Side-chain changes in a minibinder for an IS200/IS605 family transposase

The target is an IS200/IS605 family transposase from Phycisphaerae, and the sequence used may be just one domain of it. The binder is a helical protein of 63 residues.

Target sequence: MPRNVYWELHYHFVWRTKDNSPMLAPAVEQLTHKFLVHRALQTPEAIVHAVGGIEDHVHMAVSLPPTVQLAEWVGDLKGATSHHINHGPSGPGALAWQTGYGVVSFGKRDLPWVVEYVRNQREHHAAGRVQDRLERITQMEVSPPEGEPC

Starting binder sequence: SLSYVARLLSVEELKQNVAKALARWREGEESGEFSPEAVERFRAKYLHVKRMLEEREAEEAAQ

In silico complex, binder last:
């Protein structure tokens, strides 16, 4: 379900580590990206086009059916992933997320460049070639206080 | 070349995802309860995960 609806829905999600701490060092990043893809594929009809990021944030490009409640979906991904990482070889306290996320939709013709952007996050950030629309998590840019609850 | 997403999953995980997606697509074709567009999305998911598995198997065969 839905049985009688046409849809084509592509989303870019972005979210950050707590306090922008560089928790996603290479070993933690690999395990995190692996679990995110594993978990996202459990959603029927979900297609994972890309996952990426640097030490302090994650990007995902996905296609999801209209029956998916986006806030619940990404919240579940974030919570399940941090739980998995903190109970695995990286040890407790290895990963915590900042409250919130950013989501934008995009059309099929934009899919190749969105995938490239997500895949090559280190290059884009190192060169200062970031897409503001795909980095935005809040509607009004204000530095959050440290220690905000998840 | 092998996509990053395909590299992240084991061959066993990819096989499980392919089997699950195939079963979903066949259910969609056989039940008569889904629109043609929904059945096509089930097929698209199957082809997506099958391509990931094929890329992964080709990478391993080349080693």
């Amino acid at each position: 379900m839905p049985r009688n609806v046409y849809w084509e829905l592509h989303y870019h999600f972005v979210w950050r580590t707590k306090d922008n701490s560089p928790m996603l060092a290479p070993a933690v990043e690999q395990l995190t990206h692996k679990f995110l893809v594993h978990r996202a594929l459990q959603t029927p009809e979900a297609i994972v086009h890309a996952v990426g990021g640097i030490e302090d944030h994650v990007h995902m490009a996905v296609s999801l059916p209209p029956t998916v409640q986006l806030a619940e979906w990404v919240g579940d991904l974030k919570g399940a992933t941090s739980h998995h990482i903190n109970h695995g070889p990286s040890g407790p306290g290895a990963l915590a997320w900042q409250t919130g996320y950013g989501v934008v939709s995009f059309g099929k013709r934009d899919l190749p460049w969105v995938v490239e952007y997500v895949r090559n996050q280190r290059e884009h950030h190192a060169a200062g070639r970031v897409q503001d629309r795909l980095e935005r998590i809040t509607q009004m840019e204000v530095s959050p206080p440290e220690g905000e609850p998840c | 070349s092998l996509s990053y997403v395909a590299r992240l999953l084991s061959v066993e995980e990819l096989k499980q995802n392919v089997a699950k997606a195939l079963a979903r697509w066949r259910e969609g074709e056989e039940s008569g309860e889904f629109s043609p567009e929904a059945v096509e999305r089930f097929r698209a998911k199957y082809l997506h995960v099958k391509r990931m598995l094929e890329e992964r198997e080709a990478e391993e065969a080349a080693q």

The site on the target comprises the N-terminal segment from M1 to E8, a helix face running from Q30 to Q42, the loop from T43 to A46, the strand from I47 to V51, and R119 on another helix. All structures and binding outcomes described here come from computer prediction, not from measurement. Each variant is compared with the parent sequence, meaning the best design found up to that point.

A change of Y to L at position 4, in the binder's first helix, is disfavored by the calculation. The tyrosine hydrogen-bonds to target H33 and rests against target H33 and V51, whereas leucine touches only target R119. Shorter and without a polar group, leucine probably cannot stand in for the ring and its hydroxyl.

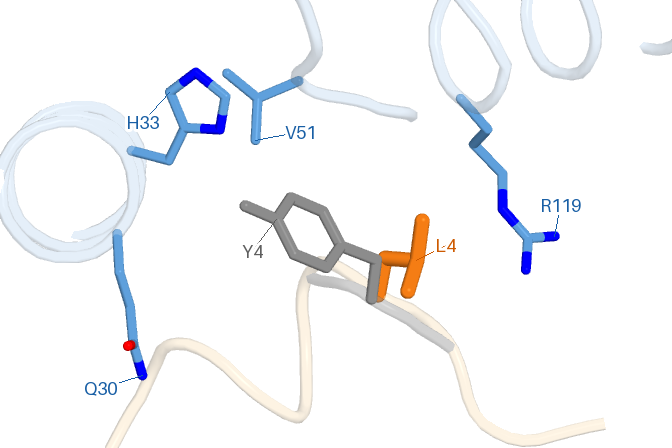
Y to L at binder position 4, with target Q30, H33, V51 and R119; in the close-ups the old side chain is gray, the new one orange and the target's residues blue. In every panel, a dashed line is a polar contact in that particular model; the text goes by what most predictions agree on, which may be fewer bonds.

Changing R to E at position 41, in the third helix, leaves the prediction about the same. The arginine's hydrogen bond to the backbone of target V5 disappears, but glutamate still lies against target W7, and binder R24 gains a salt bridge with target E45. The loss and gain may offset each other. The parent sequence is kept.

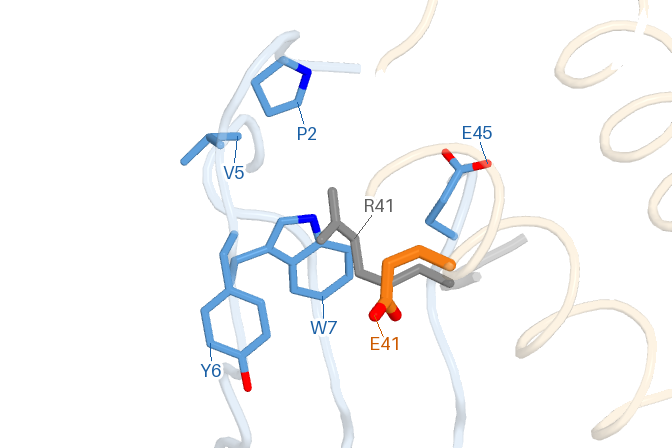
R to E at binder position 41, with target V5, Y6, W7 and E45.

A variant combining Y to P at position 4 with E to R at position 13 underperforms badly in silico. Proline gives up the tyrosine's contacts with target H33 and V51 and meets target R119 instead. In the second helix, arginine trades the glutamate's salt bridge with target K34 for contact with target H38. Binder V5 newly touches target V48. Either change could be costly, and their effects cannot be separated.

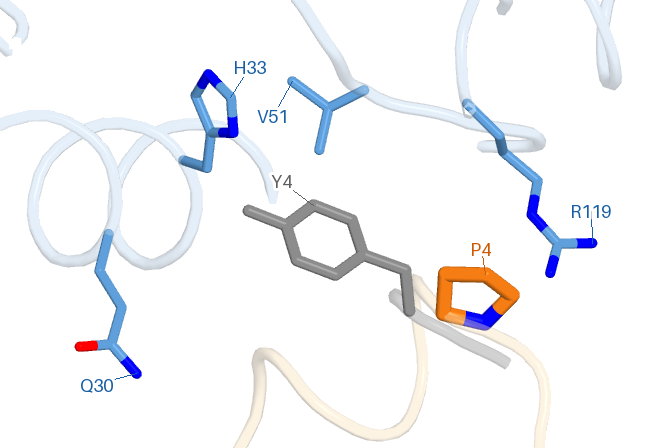
Y to P at binder position 4, with target H33, V51 and R119.

The calculation disfavors L to H at position 8, in the first helix. Leucine sits against target H33 and K34 and makes a backbone hydrogen bond with the latter. Histidine touches both and also reaches target V37 and V51, while binder V5 picks up target V48. However, the backbone bond is lost, as is the bond from binder Y4 to target H33. A polar ring appears to unsettle this patch despite its wider contact.

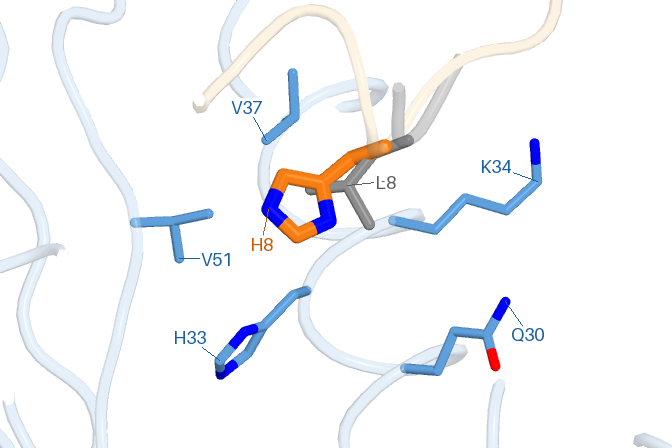
L to H at binder position 8, with target H33, K34, V37 and V51.

Together, V to L at position 5 and L to D at position 8 are strongly disfavored. In the parent sequence, binder V5 nestles against target V37 and A50, and binder L8 against target H33 and K34. The variant cannot be placed reliably on the target, so it has no new contacts to interpret. Crowding at position 5 and a charge at position 8 are both plausible causes.

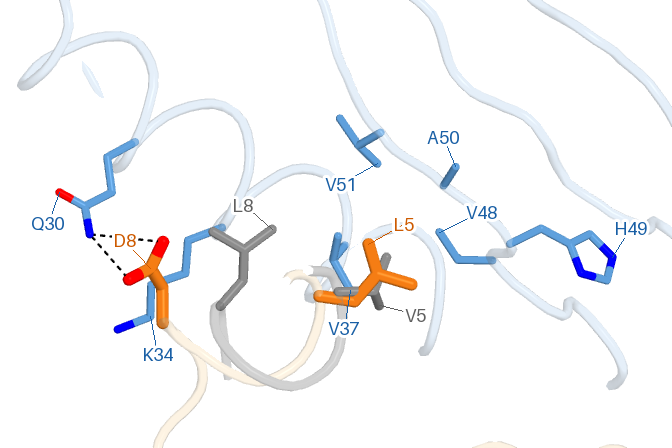
V to L at binder position 5 and L to D at position 8, with target K34, V37, A50 and V51.

With F to M at position 42, in the third helix, the binder outperforms the parent sequence in silico. Methionine lies against target E45, as phenylalanine did, and binder R24 now also contacts that glutamate and forms a salt bridge with it. The flexible methionine may leave more room for this pairing, though the same bridge brought no net gain alongside E41 in the binder. This variant becomes the parent sequence.

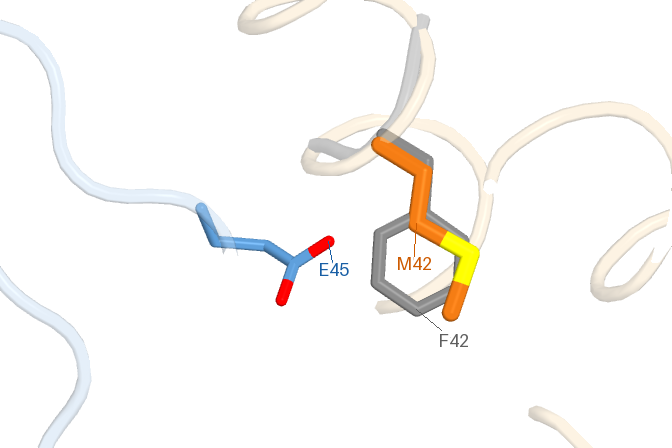
F to M at binder position 42, with target E45.

Pairing S to N at position 3 with F to Y at position 34 is heavily disfavored by the calculation. Neither residue at position 3, in the first helix, holds a lasting contact with the target. At position 34, in a loop, tyrosine leans on target R3 just as phenylalanine does. Binder M42 loses touch with target E45, but the contacts do not account for so large a drop, and neither change can be singled out.

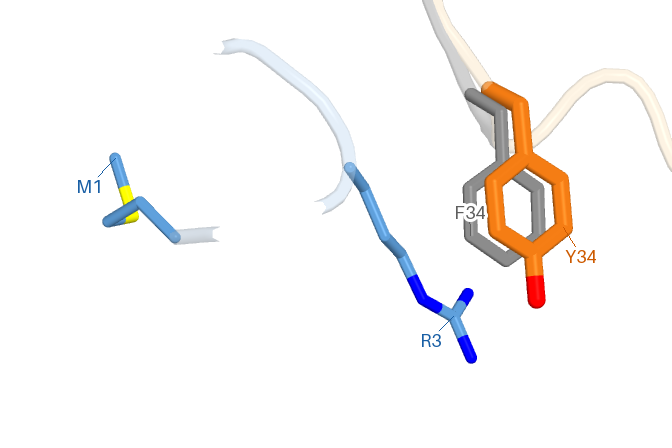
F to Y at binder position 34, with target M1 and R3.

The variant with V to N at position 5 underperforms in silico. Valine's nonpolar contacts with target V37 and A50 give way to a hydrogen bond with the backbone of target H49. Other contacts fall away too: binder L8 loses its backbone bond with target K34, binder L9 leaves target H38, and binder M42 leaves target E45. A small hydrophobic side chain here seems to help seat the first helix.

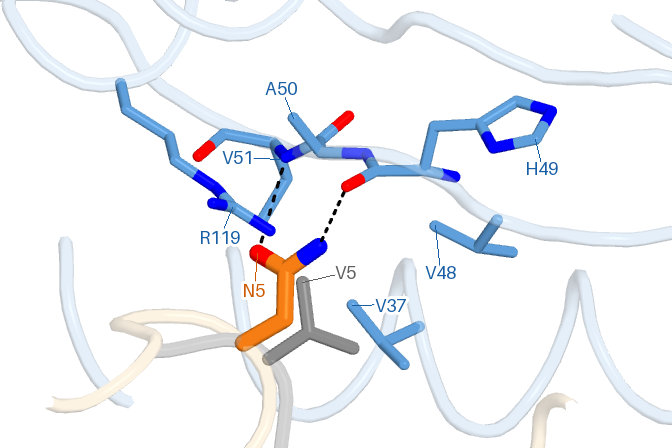
V to N at binder position 5, with target V37, H49 and A50.

Changing R to A at position 24, in the second helix, is strongly disfavored. Arginine stretches along target P44 and E45 and pairs with the glutamate's charge, while alanine makes no persistent contact. Binder M42 also parts from target E45. A new hydrogen bond from binder K20 to target Q42 and contact between binder S35 and target N4 do not compensate. Alanine is probably too short to engage this loop.

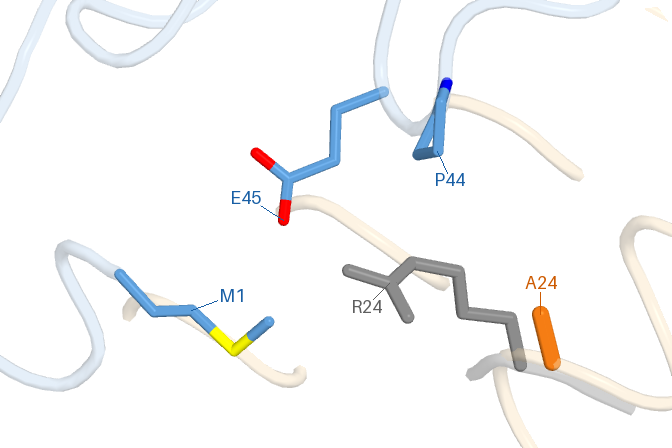
R to A at binder position 24, with target P44 and E45.

In silico, K to Y at position 45 underperforms by a wide margin. This lysine, in the third helix, hydrogen-bonds to the backbone of target L41, T43 and A46 and lies against target E45 and A46. With tyrosine, the prediction finds no dependable binding arrangement. Lysine's amino group can donate to several carbonyl oxygens where the target helix ends, a role that a rigid ring with one hydroxyl is unlikely to fill.

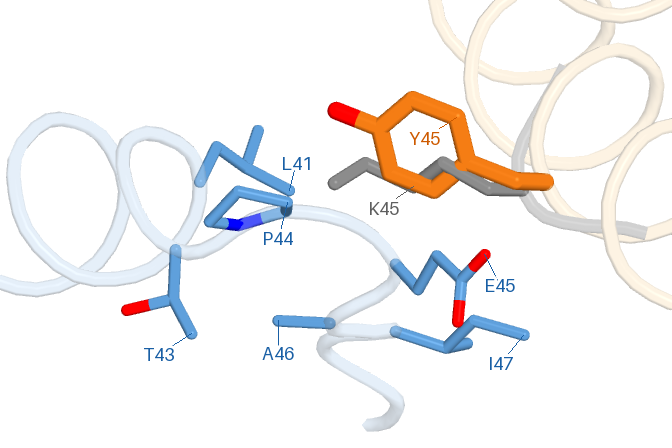
K to Y at binder position 45, with target L41, T43, E45 and A46.

The combination of E to R at position 33 and E to D at position 37 is favored by the calculation. At position 33, in a loop, a salt bridge with target R3 is replaced by two positive charges near each other, which would normally be unfavorable. In the third helix, aspartate keeps the glutamate's contact with target Y6, and binder A38 comes to rest against target R3. The contacts offer no clear explanation, and neither change can take the credit alone. Both are carried into the new parent sequence.

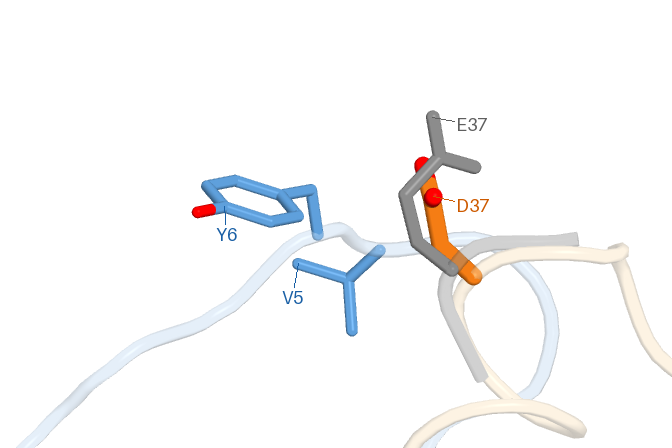
E to D at binder position 37, with target V5 and Y6.

A variant with N to L at position 17, in the second helix, outperforms the parent sequence in silico. Asparagine by now only grazes target L41, whereas leucine settles against it. Binder M52 also joins target L41 and binder E13 gains contact with target H38, although binder R41 loses contact with target E8. Covering the target's leucine with nonpolar side chains is the likely benefit. This variant is adopted as the parent sequence.

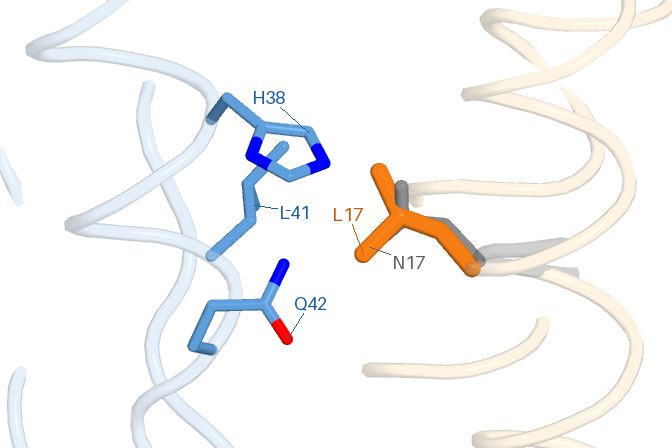
N to L at binder position 17, with target H38, L41 and Q42.

The calculation is essentially indifferent to F to P at position 34. The phenylalanine ring lies against target R3, while proline merely brushes target R3 and N4. The ring's contact therefore seems to contribute little in this design, and the loop can accept proline. The parent sequence stays as it is.

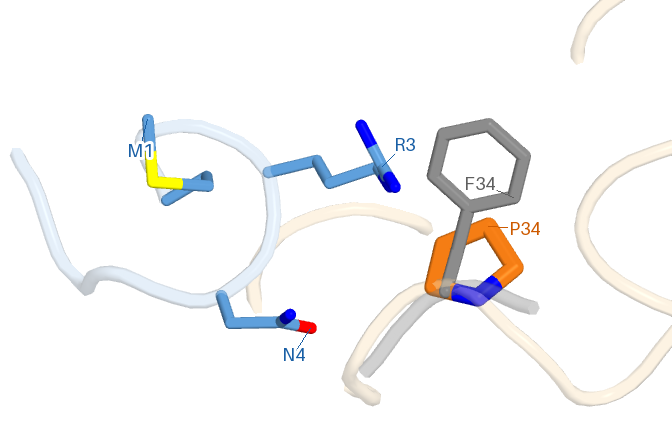
F to P at binder position 34, with target R3 and N4.

Changing Y to F at position 4 is disfavored. In the current parent sequence, tyrosine hydrogen-bonds to target H33 and touches target V51 and R119. Phenylalanine keeps only the contact with R119. Since the two side chains differ by just a hydroxyl, that group probably secures the ring through its hydrogen bond, which leucine and proline also lack.

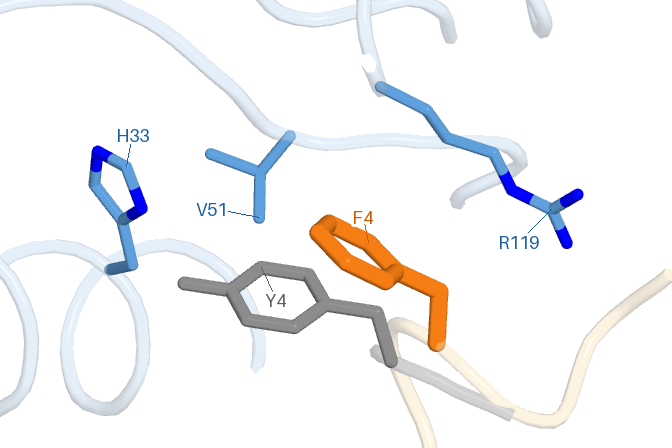
Y to F at binder position 4, with target H33, V51 and R119.

With L to N at position 2, in the binder's N-terminal loop, the predicted outcome is about level. Leucine skims target V48 and H49, whereas asparagine contacts target H49 and hydrogen-bonds to its backbone. A bond at such an exposed edge may do little more than replace one to water. The change is not carried forward.

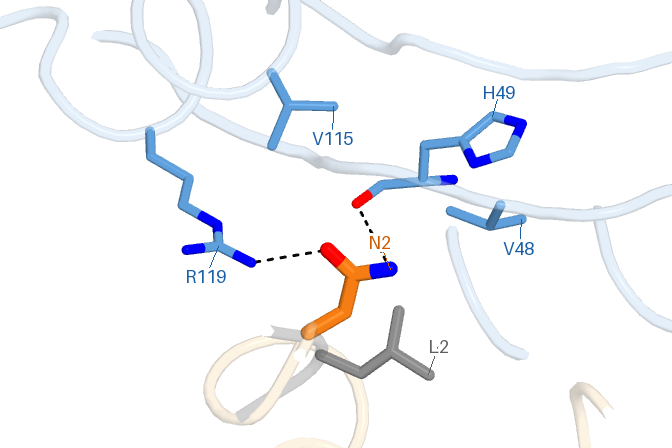
L to N at binder position 2, with target V48 and H49.

The calculation strongly disfavors L to K at position 8. Lysine still touches target H33 and K34 and adds target V37, but leucine's backbone hydrogen bond with target K34 is gone, and binder Y4 loses its bond to target H33. Histidine caused the same losses, suggesting that this position needs a nonpolar side chain. A positive charge beside target K34 may add to the penalty.

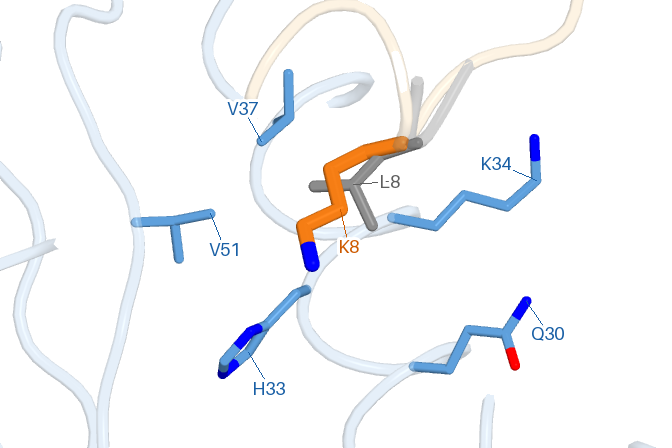
L to K at binder position 8, with target H33, K34 and V37.

A change of R to V at position 24 underperforms in silico. Valine, like alanine, fails to hold the target, forfeiting the contacts with target P44 and E45 and the salt bridge. Binder R41 moves against target E45, but binder M42 loses that residue and binder D37 loses target Y6. Again the side chain appears too short to reach the loop.

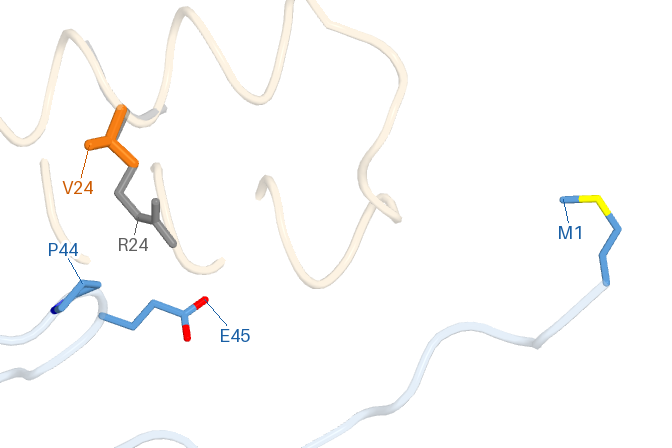
R to V at binder position 24, with target P44 and E45.

Combining R to H at position 33 with A to I at position 44 makes no appreciable difference to the prediction. Histidine removes the arginine's positive charge from beside target R3 and makes only slight contact there. In the third helix, isoleucine is as marginal against target I47 as alanine was, though binder K45 now touches that residue. Unless the effects cancel, neither change matters much, and the parent sequence is retained.

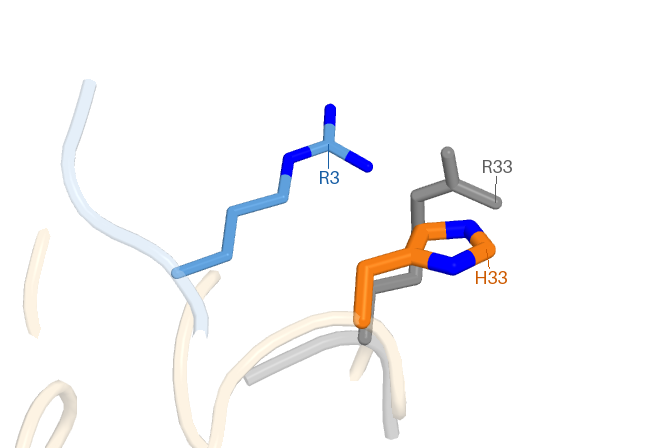
R to H at binder position 33, with target R3.

The variant with R to Y at position 24 performs on a par with the parent sequence in silico. Tyrosine covers target P44 and E45 as arginine does, with a hydrogen bond to the glutamate in place of the salt bridge. Binder Y4 gains contact with target H33, and binder M42 loses target E45. Set beside alanine and valine, this suggests that reach and a hydrogen-bond donor matter more than charge. Arginine is kept.

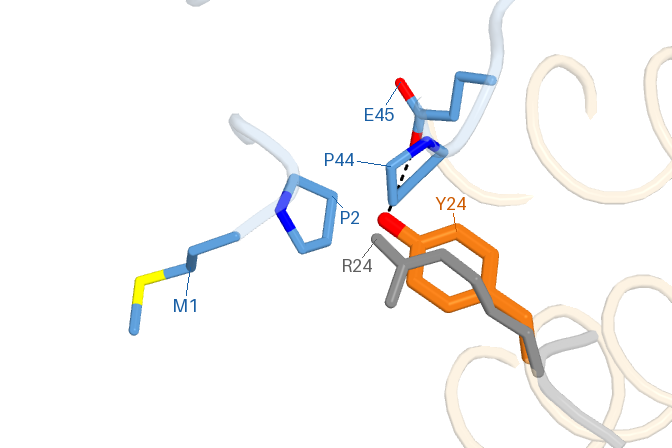
R to Y at binder position 24, with target P44 and E45.

The best design overall carries N to L at position 17, E to R at position 33, E to D at position 37 and F to M at position 42. It far outperforms the starting binder in silico, and its interface is predicted with confidence.

Final binder sequence: SLSYVARLLSVEELKQLVAKALARWREGEESGRFSPDAVERMRAKYLHVKRMLEEREAEEAAQ

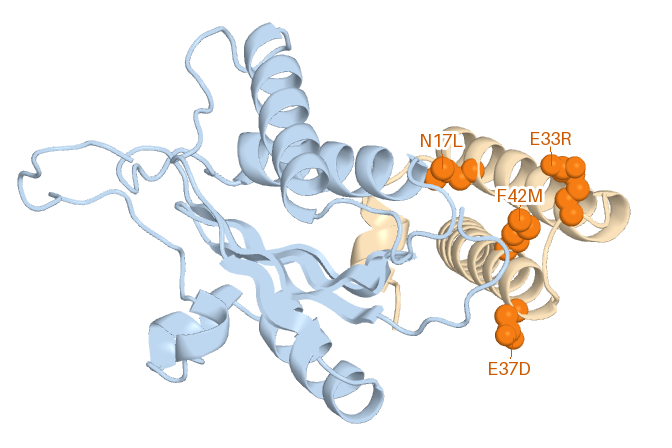
The whole final complex, with the target in pale blue, the binder in pale orange and the side chains that differ from the start as orange spheres.

Against target H33, K34, V37, A50 and V51, the predictions favor tyrosine at binder position 4 for its hydrogen bond, valine at position 5 and leucine at position 8. They disfavor removing the hydroxyl at position 4 or placing polar or charged groups at positions 5 and 8, even when these bring new contacts. Over target L41, they favor a nonpolar side chain such as leucine at position 17.

At the target loop from T43 to A46, the predictions favor lysine over tyrosine at binder position 45, where it bonds to the backbone, and methionine over phenylalanine at position 42. Position 24 does best with a long hydrogen-bond donor, arginine or tyrosine, that reaches target P44 and E45, and short side chains should be avoided there.

Near the target's N-terminus the preferences are less clear. Binder R33 and D37 are favored as a pair, while binder N3 and Y34 are strongly disfavored as a pair. Glutamate at position 41 and proline at position 34 are each tolerated, as is asparagine at position 2 beside the target strand. The predictions thus allow some freedom at these edges, and most consistently favor keeping the first helix seated and the target's L41 and adjoining loop engaged.